# Substitutions in a minibinder against a nuclease A inhibitor family protein

The target is a nuclease A inhibitor family protein from Cytophagales, or possibly one domain of it.

Target sequence: MTNEEPKSSEPTSENKLFTEQANPLLTDLLYPSESDEPIETVTCYLKQAEPLTVSQIKDWQMLPPSVYVEETPETDFWKPVSTDQDWYGDEEKARTAKFQQLKKLAENELTVRQVFRVGESEMDVYLLGLQKNGERAGIKTKIVQT

Starting binder sequence: SLREDFEFYEEALELIIKKLEQAEDKEDQFEYVDKFLAAYKKLKELKRKAEKEGDEELVREIEELLKEYEEDEEINREKFEEFMEEKKRKNS

Folding the sequences together gives this model.
Amino acid sequence: MTNEEPKSSEPTSENKLFTEQANPLLTDLLYPSESDEPIETVTCYLKQAEPLTVSQIKDWQMLPPSVYVEETPETDFWKPVSTDQDWYGDEEKARTAKFQQLKKLAENELTVRQVFRVGESEMDVYLLGLQKNGERAGIKTKIVQT
Amino acid sequence: SLREDFEFYEEALELIIKKLEQAEDKEDQFEYVDKFLAAYKKLKELKRKAEKEGDEELVREIEELLKEYEEDEEINREKFEEFMEEKKRKNS
Repeated sequence: MTNEEPKSSEPTSENKLFTEQANPLLTDLLYPSESDEPIETVTCYLKQAEPLTVSQIKDWQMLPPSVYVEETPETDFWKPVSTDQDWYGDEEKARTAKFQQLKKLAENELTVRQVFRVGESEMDVYLLGLQKNGERAGIKTKIVQT
Repeated sequence: SLREDFEFYEEALELIIKKLEQAEDKEDQFEYVDKFLAAYKKLKELKRKAEKEGDEELVREIEELLKEYEEDEEINREKFEEFMEEKKRKNS
């Protein structure tokens, strides 16, 4: 252990970015819907401590005024993918375990977490929160419903 | 409409580039870099929608707009000043 503070090239958990920690979990991970879609990390320039508004999401993502945006409960995002089922095979259990790890990472590394859905039948979905360094980060995927 | 969305992005990209040229601090730089990348990505998605609807005229207009800003797509927060200096040299 160091004399006073960590030196180092080997990070403490407080200095790692959420995106750096999430990316290994996201490799080959698809969010299931009518079209299984990849998940990618995102950053957001808004540093305010308060929750973001729908208007700020529209401005952040350069959305035309007519595009529908809503905030949804975080639990609605996680429940379909982080709940294990007795009948799952090995592949589904592995996927569920990755989502459980991703959820834990988000809970540990991001505060003031919010989920936004953009669009109607093909929706971009953003989960965003504040990192310990004050910068906002999260994940994005697409959900297709008809 | 897809045409209204196109007009939105055409105006947005022009404004974003003007703001980037005027940006003096890191917060403005981060904001408008993020907005540029978001708008450019959304314009690519709009092209796909126009193709699905068979609107060949709109597809061509979108392609022309994408080409106008394709060198700017390489912009990022960490190299903002280098990017803006290089852009000024190419435009002179």

All structures and effects described here come from computational prediction of the interface, not from measurement.

## Lys35→Val

The starting binder is the reference, meaning the best design so far. Its Lys35, in helix 2, lies against the target's Tyr45, Asp59 and Met62 and forms a salt bridge with Asp59. Substituting valine is predicted to be strongly deleterious. No reliable binding arrangement emerges, perhaps because valine has neither the reach nor the charge to pair with Asp59.

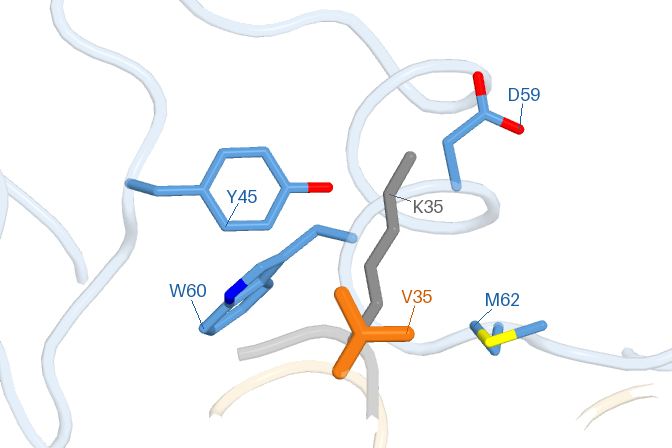
Lys35→Val near the target's Tyr45, Asp59, Trp60 and Met62, with the old side chain gray, the new one orange and target residues blue. Each close-up shows one of several predicted models, with close polar atoms joined by dashes; the text follows the consensus of the predictions, so the two can differ.

## Lys52→Arg

The binder's Lys52, also in helix 2, only grazes the target's Glu122. With arginine, the predicted effect is neutral. The contact stays marginal, so swapping one positive side chain for another probably matters little.

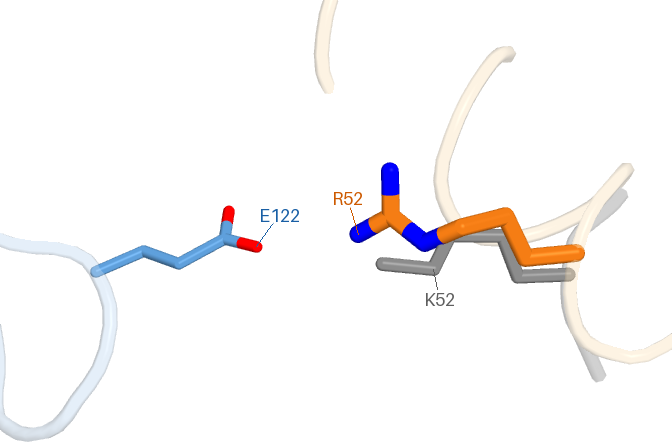
Lys52→Arg with the target's Glu122.

## Phe30→Asn

Phe30, in binder helix 2, brushes the target's Tyr45. Changing it to asparagine leaves predicted affinity about the same. Asn30 has no stable contact with the target, while the binder's Glu27 gains a salt bridge to the target's Lys47. The ring seems dispensable here.

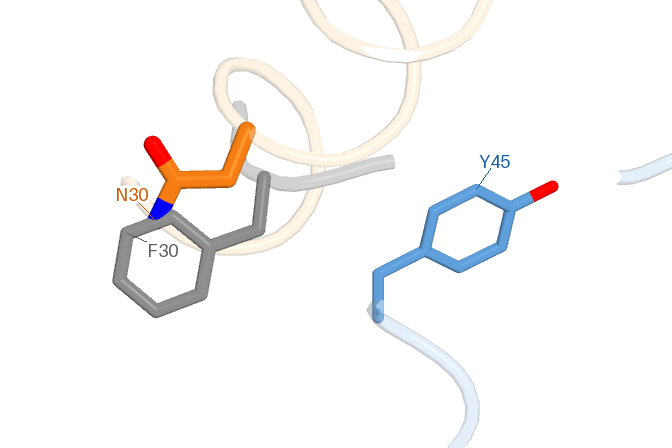
Phe30→Asn with the target's Tyr45.

## Lys35→Leu

Leucine now replaces the binder lysine that meets the target's Tyr45, Asp59 and Met62. This is expected to hurt badly, and the complex cannot be modelled with confidence. Leucine reaches farther than valine, but hydrophobic contact alone apparently cannot replace the salt bridge.

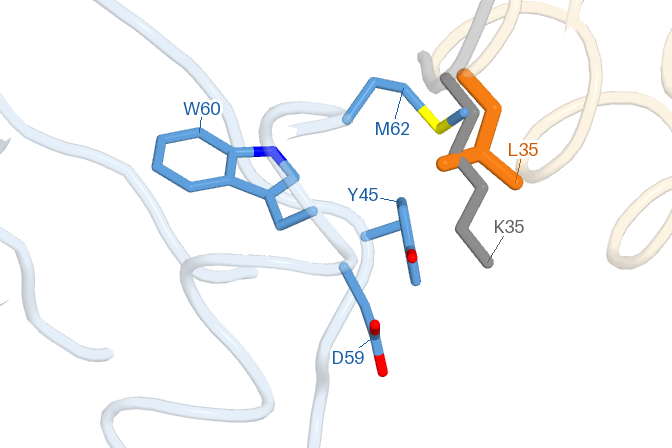
Lys35→Leu among the target's Tyr45, Asp59, Trp60 and Met62.

## Phe8→Met

In binder helix 1, Phe8 rests on a target loop formed by Met62, Leu63, Pro64 and Pro65. Methionine is predicted to diminish binding sharply. No dependable fit is found, which suggests that this nonpolar loop needs a broad, rigid ring more than a flexible chain.

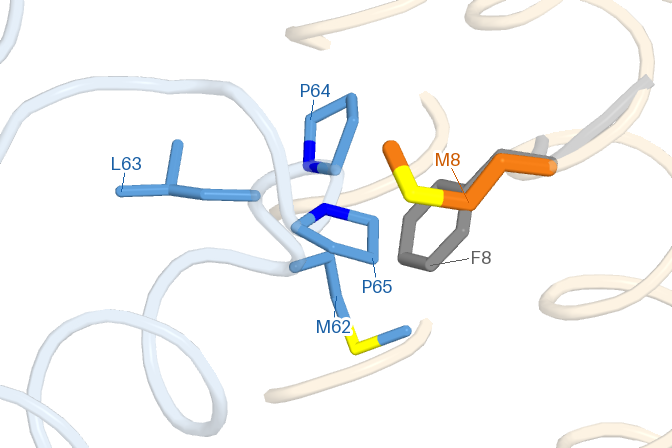
Phe8→Met, overlaid on the reference pose, with the target's Met62, Leu63, Pro64 and Pro65.

## Tyr9→Lys

The binder's neighboring Tyr9 hydrogen-bonds to the backbone of the target's Met62 and sits against Met62 and Pro64. With lysine, predicted affinity is lower.

Lys9 keeps the Met62 interactions but loses Pro64, and the binder shifts. Its Lys35 and Ala38 stop packing against the target's Asp59 and Gln61, respectively. The target's Lys140 gains a salt bridge with binder Glu45 but also comes near the like-charged binder Lys42. The hydrogen bond seems insufficient without the tyrosine ring.

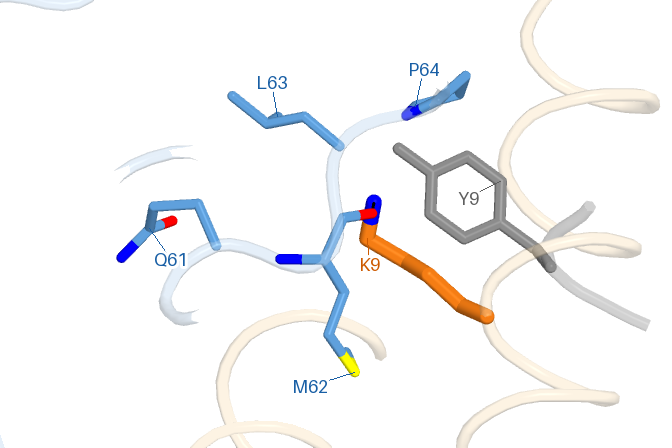
Tyr9→Lys beside the target's Gln61, Met62, Leu63 and Pro64.

## Tyr9→His

Here histidine replaces the binder tyrosine that contacts the target's Met62 and Pro64. The predicted effect is strongly negative, and the binder's placement becomes uncertain. Although aromatic, histidine may be too short to reach the Met62 backbone while covering Pro64.

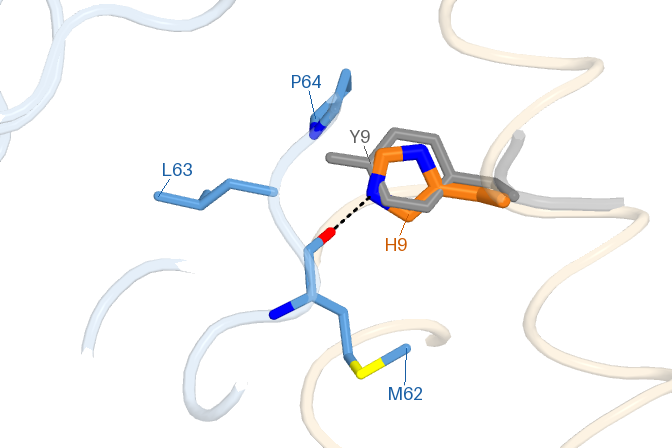
Tyr9→His beside the target's Met62, Leu63 and Pro64.

## Lys35→Trp

Tryptophan takes the place of the binder's Lys35, the salt-bridge partner of the target's Asp59. Predicted affinity is far lower, with no credible docked structure. The large ring offers nonpolar surface, but it lacks the charge and may also crowd the site.

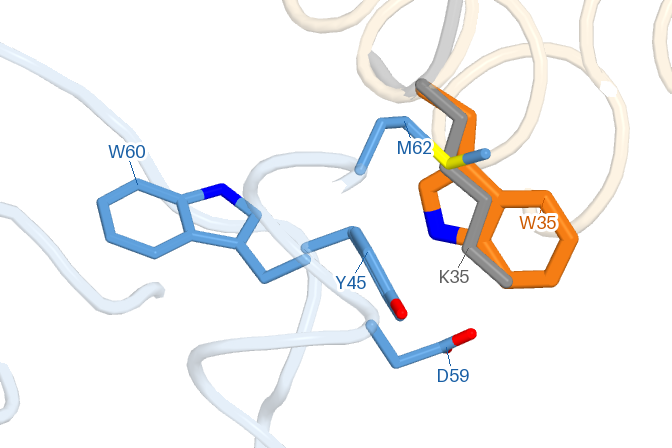
Lys35→Trp, overlaid on the reference pose, with the target's Tyr45, Asp59, Trp60 and Met62.

## Ala39→Phe

Ala39, in binder helix 2, nestles against the target's Met62. Phenylalanine is predicted to be highly deleterious. The model finds no convincing complex, probably because a ring cannot fit where a methyl group already meets the target.

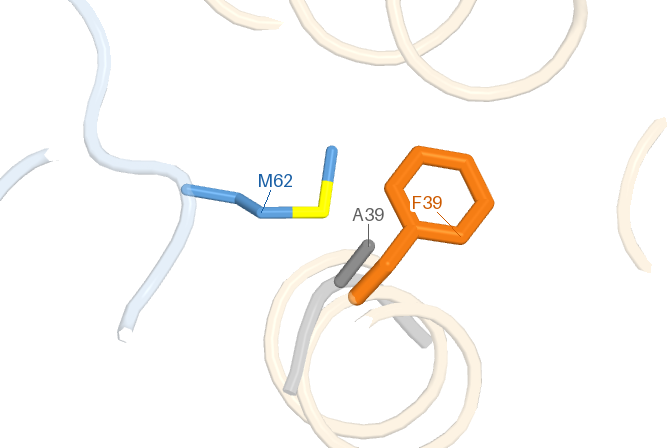
Ala39→Phe with the target's Met62.

## Arg77→Lys

Arg77, in binder helix 3, skims the target's Thr43, Cys44, Tyr45 and Glu135. Lysine is predicted to be neutral. It makes no lasting contact with the target, implying that arginine's faint contacts contribute little.

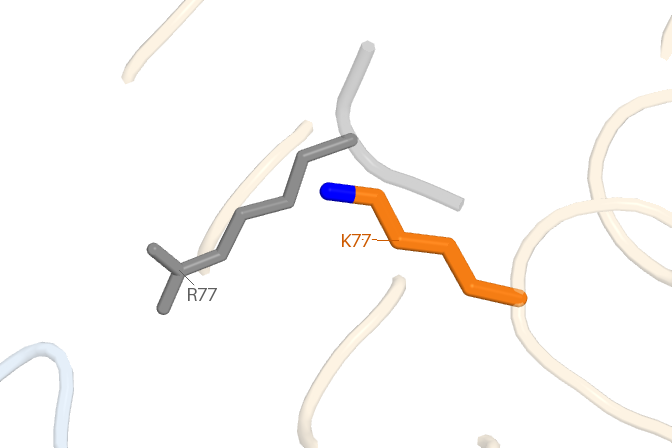
Arg77→Lys, with the reference binder overlaid on the new pose and no target residue near enough to draw.

## Lys35→Glu

Glutamate reverses the charge of the binder's Lys35, which pairs with the target's Asp59. The substitution is expected to hurt severely, and no trustworthy pose results. A likely reason is that attraction to Asp59 becomes repulsion.

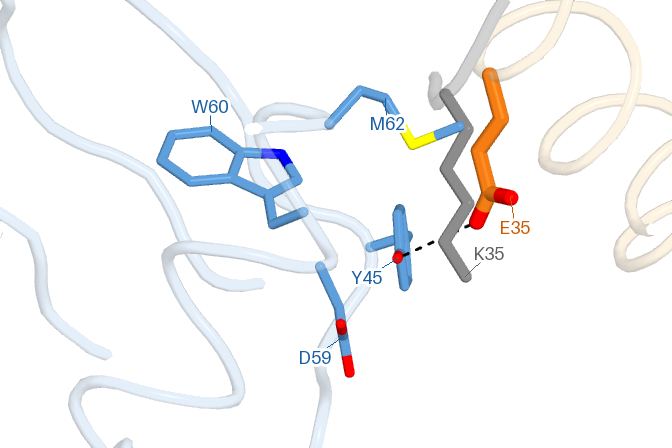
Lys35→Glu near the target's Tyr45, Asp59, Trp60 and Met62.

## Lys35→Asn

Asparagine puts a short, polar, uncharged group where the binder's lysine meets the target's Tyr45, Asp59 and Met62. It is predicted to diminish binding greatly, again leaving the arrangement unresolved. Valine, leucine, tryptophan, glutamate and asparagine all lack lysine's combination of reach and positive charge, which is the simplest explanation for their shared outcome.

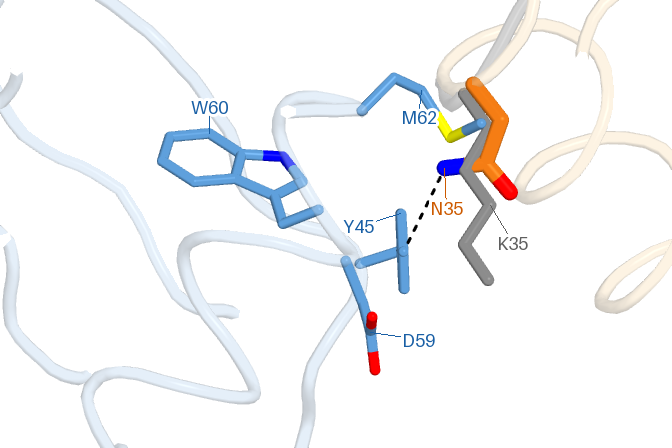
Lys35→Asn near the target's Tyr45, Asp59, Trp60 and Met62.

## Ala38→Phe

The binder's Ala38, in helix 2, lies against the target's Gln61. For phenylalanine, the predicted effect is strongly negative. No well-defined complex forms in the model. As at position 39, the helix probably runs too close to the target to admit a ring.

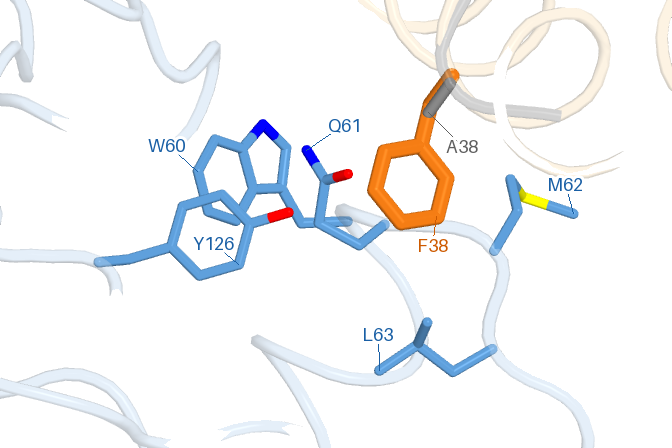
Ala38→Phe, overlaid on the reference pose, with the target's Trp60, Gln61, Met62, Leu63 and Tyr126.

## Glu31→Lys

Glu31, in binder helix 2, leans on the target's Tyr45 and sits near the target's Asp59, which is also negative. Lysine is predicted to boost binding greatly, and this design becomes the reference.

Lys31 keeps the Tyr45 contact without forming a salt bridge of its own, so relief of repulsion is the likely cause. Nearby, binder Glu27 pairs with target Lys47, binder Phe30 settles onto Tyr45, and binder Asp34 hydrogen-bonds to target Trp60. The binder's Lys35 no longer packs against Asp59 but keeps its salt bridge.

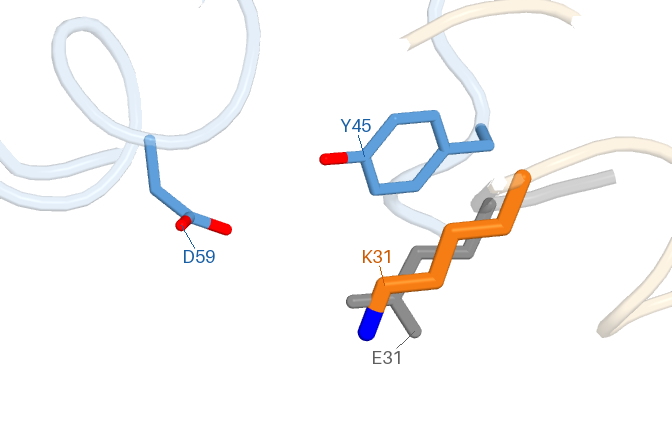
Glu31→Lys with the target's Tyr45 and Asp59.

## Tyr9→Leu

In the reference, now carrying Lys31, binder Tyr9 hydrogen-bonds to the target's Met62 backbone and rests on Pro64. Leucine is expected to hurt.

Leu9 only grazes Met62. Elsewhere, binder Phe8 loses contact with Met62, binder Met84 leaves target Thr43, and binder Lys41 loses a salt bridge to target Glu40. Together with lysine and histidine, this suggests that the site needs both tyrosine's ring and its far-reaching hydroxyl.

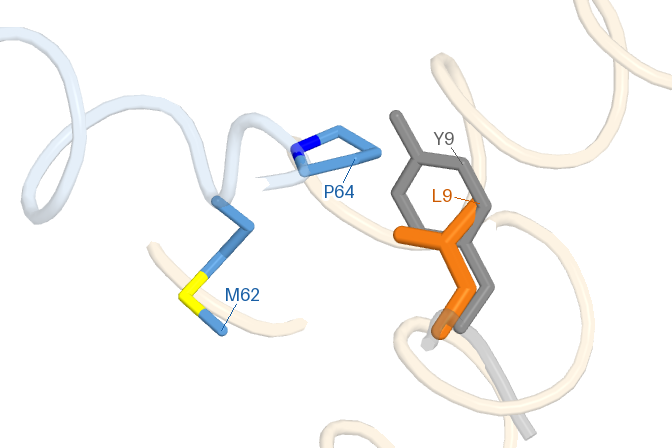
Tyr9→Leu with the target's Met62 and Pro64.

## Lys42→Arg

Lys42, in helix 2 of the same reference, forms a salt bridge with the target's Asp124. Arginine is predicted to be beneficial, and the substitution is kept.

Arg42 preserves the salt bridge, lies against the target's Leu63, and hydrogen-bonds to the target's Tyr126 and to both the backbone and side chain of Gln61. Its flat guanidinium group can donate hydrogen bonds in several directions, which probably outweighs the accompanying loss of the salt bridge between binder Lys41 and target Glu40.

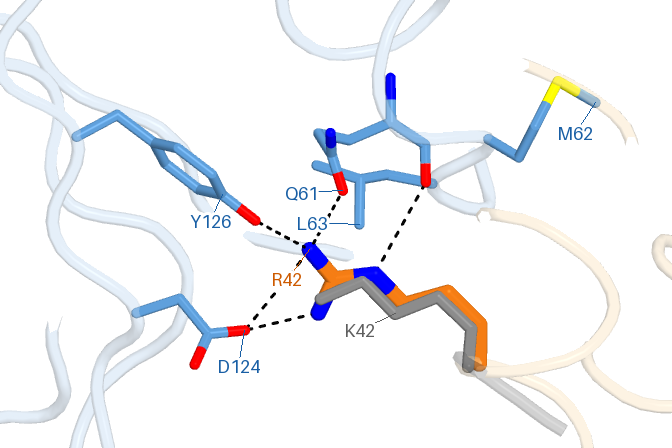
Lys42→Arg among the target's Gln61, Met62, Leu63, Asp124 and Tyr126.

## What this target wants from a binder

The best design overall carries Glu31→Lys and Lys42→Arg. Its interface is modelled with confidence, and its predicted affinity is far higher than the starting binder's.

Final binder sequence: SLREDFEFYEEALELIIKKLEQAEDKEDQFKYVDKFLAAYKRLKELKRKAEKEGDEELVREIEELLKEYEEDEEINREKFEEFMEEKKRKNS

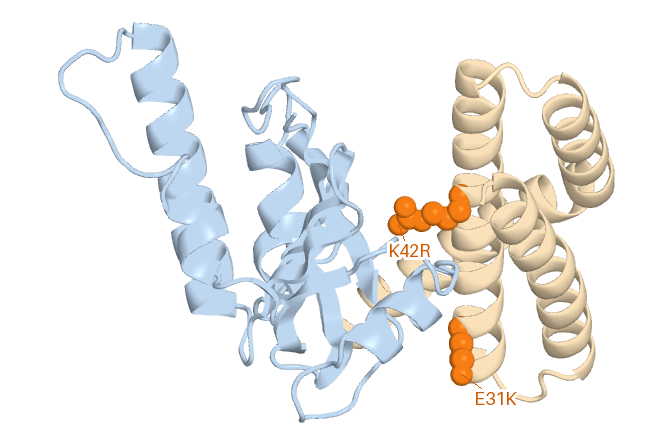
The final complex, with the target pale blue, the binder pale orange and the substituted side chains as orange spheres.

The predictions favor a binder that wraps the target's stretch from Asp59 to Pro65. On binder helix 1, they favor phenylalanine at position 8 to cover the nonpolar loop, and tyrosine at 9 to meet both Pro64 and the Met62 backbone. On helix 2, they favor long, positive side chains facing acidic target residues: lysine at 31 and 35 near Asp59, and arginine at 42, where Asp124, Gln61 and Tyr126 offer a polar network. Small side chains appear necessary at 38 and 39.

Binder positions 30, 52 and 77 tolerate the substitutions tried. Helix 3 adds contacts through Met84, Lys87, Lys88 and Asn91, but their importance is untested. The predictions argue against negative charge near the target's Asp59, loss of the binder's Lys35, replacement of its Phe8 or Tyr9, and bulky rings where its alanines meet the target.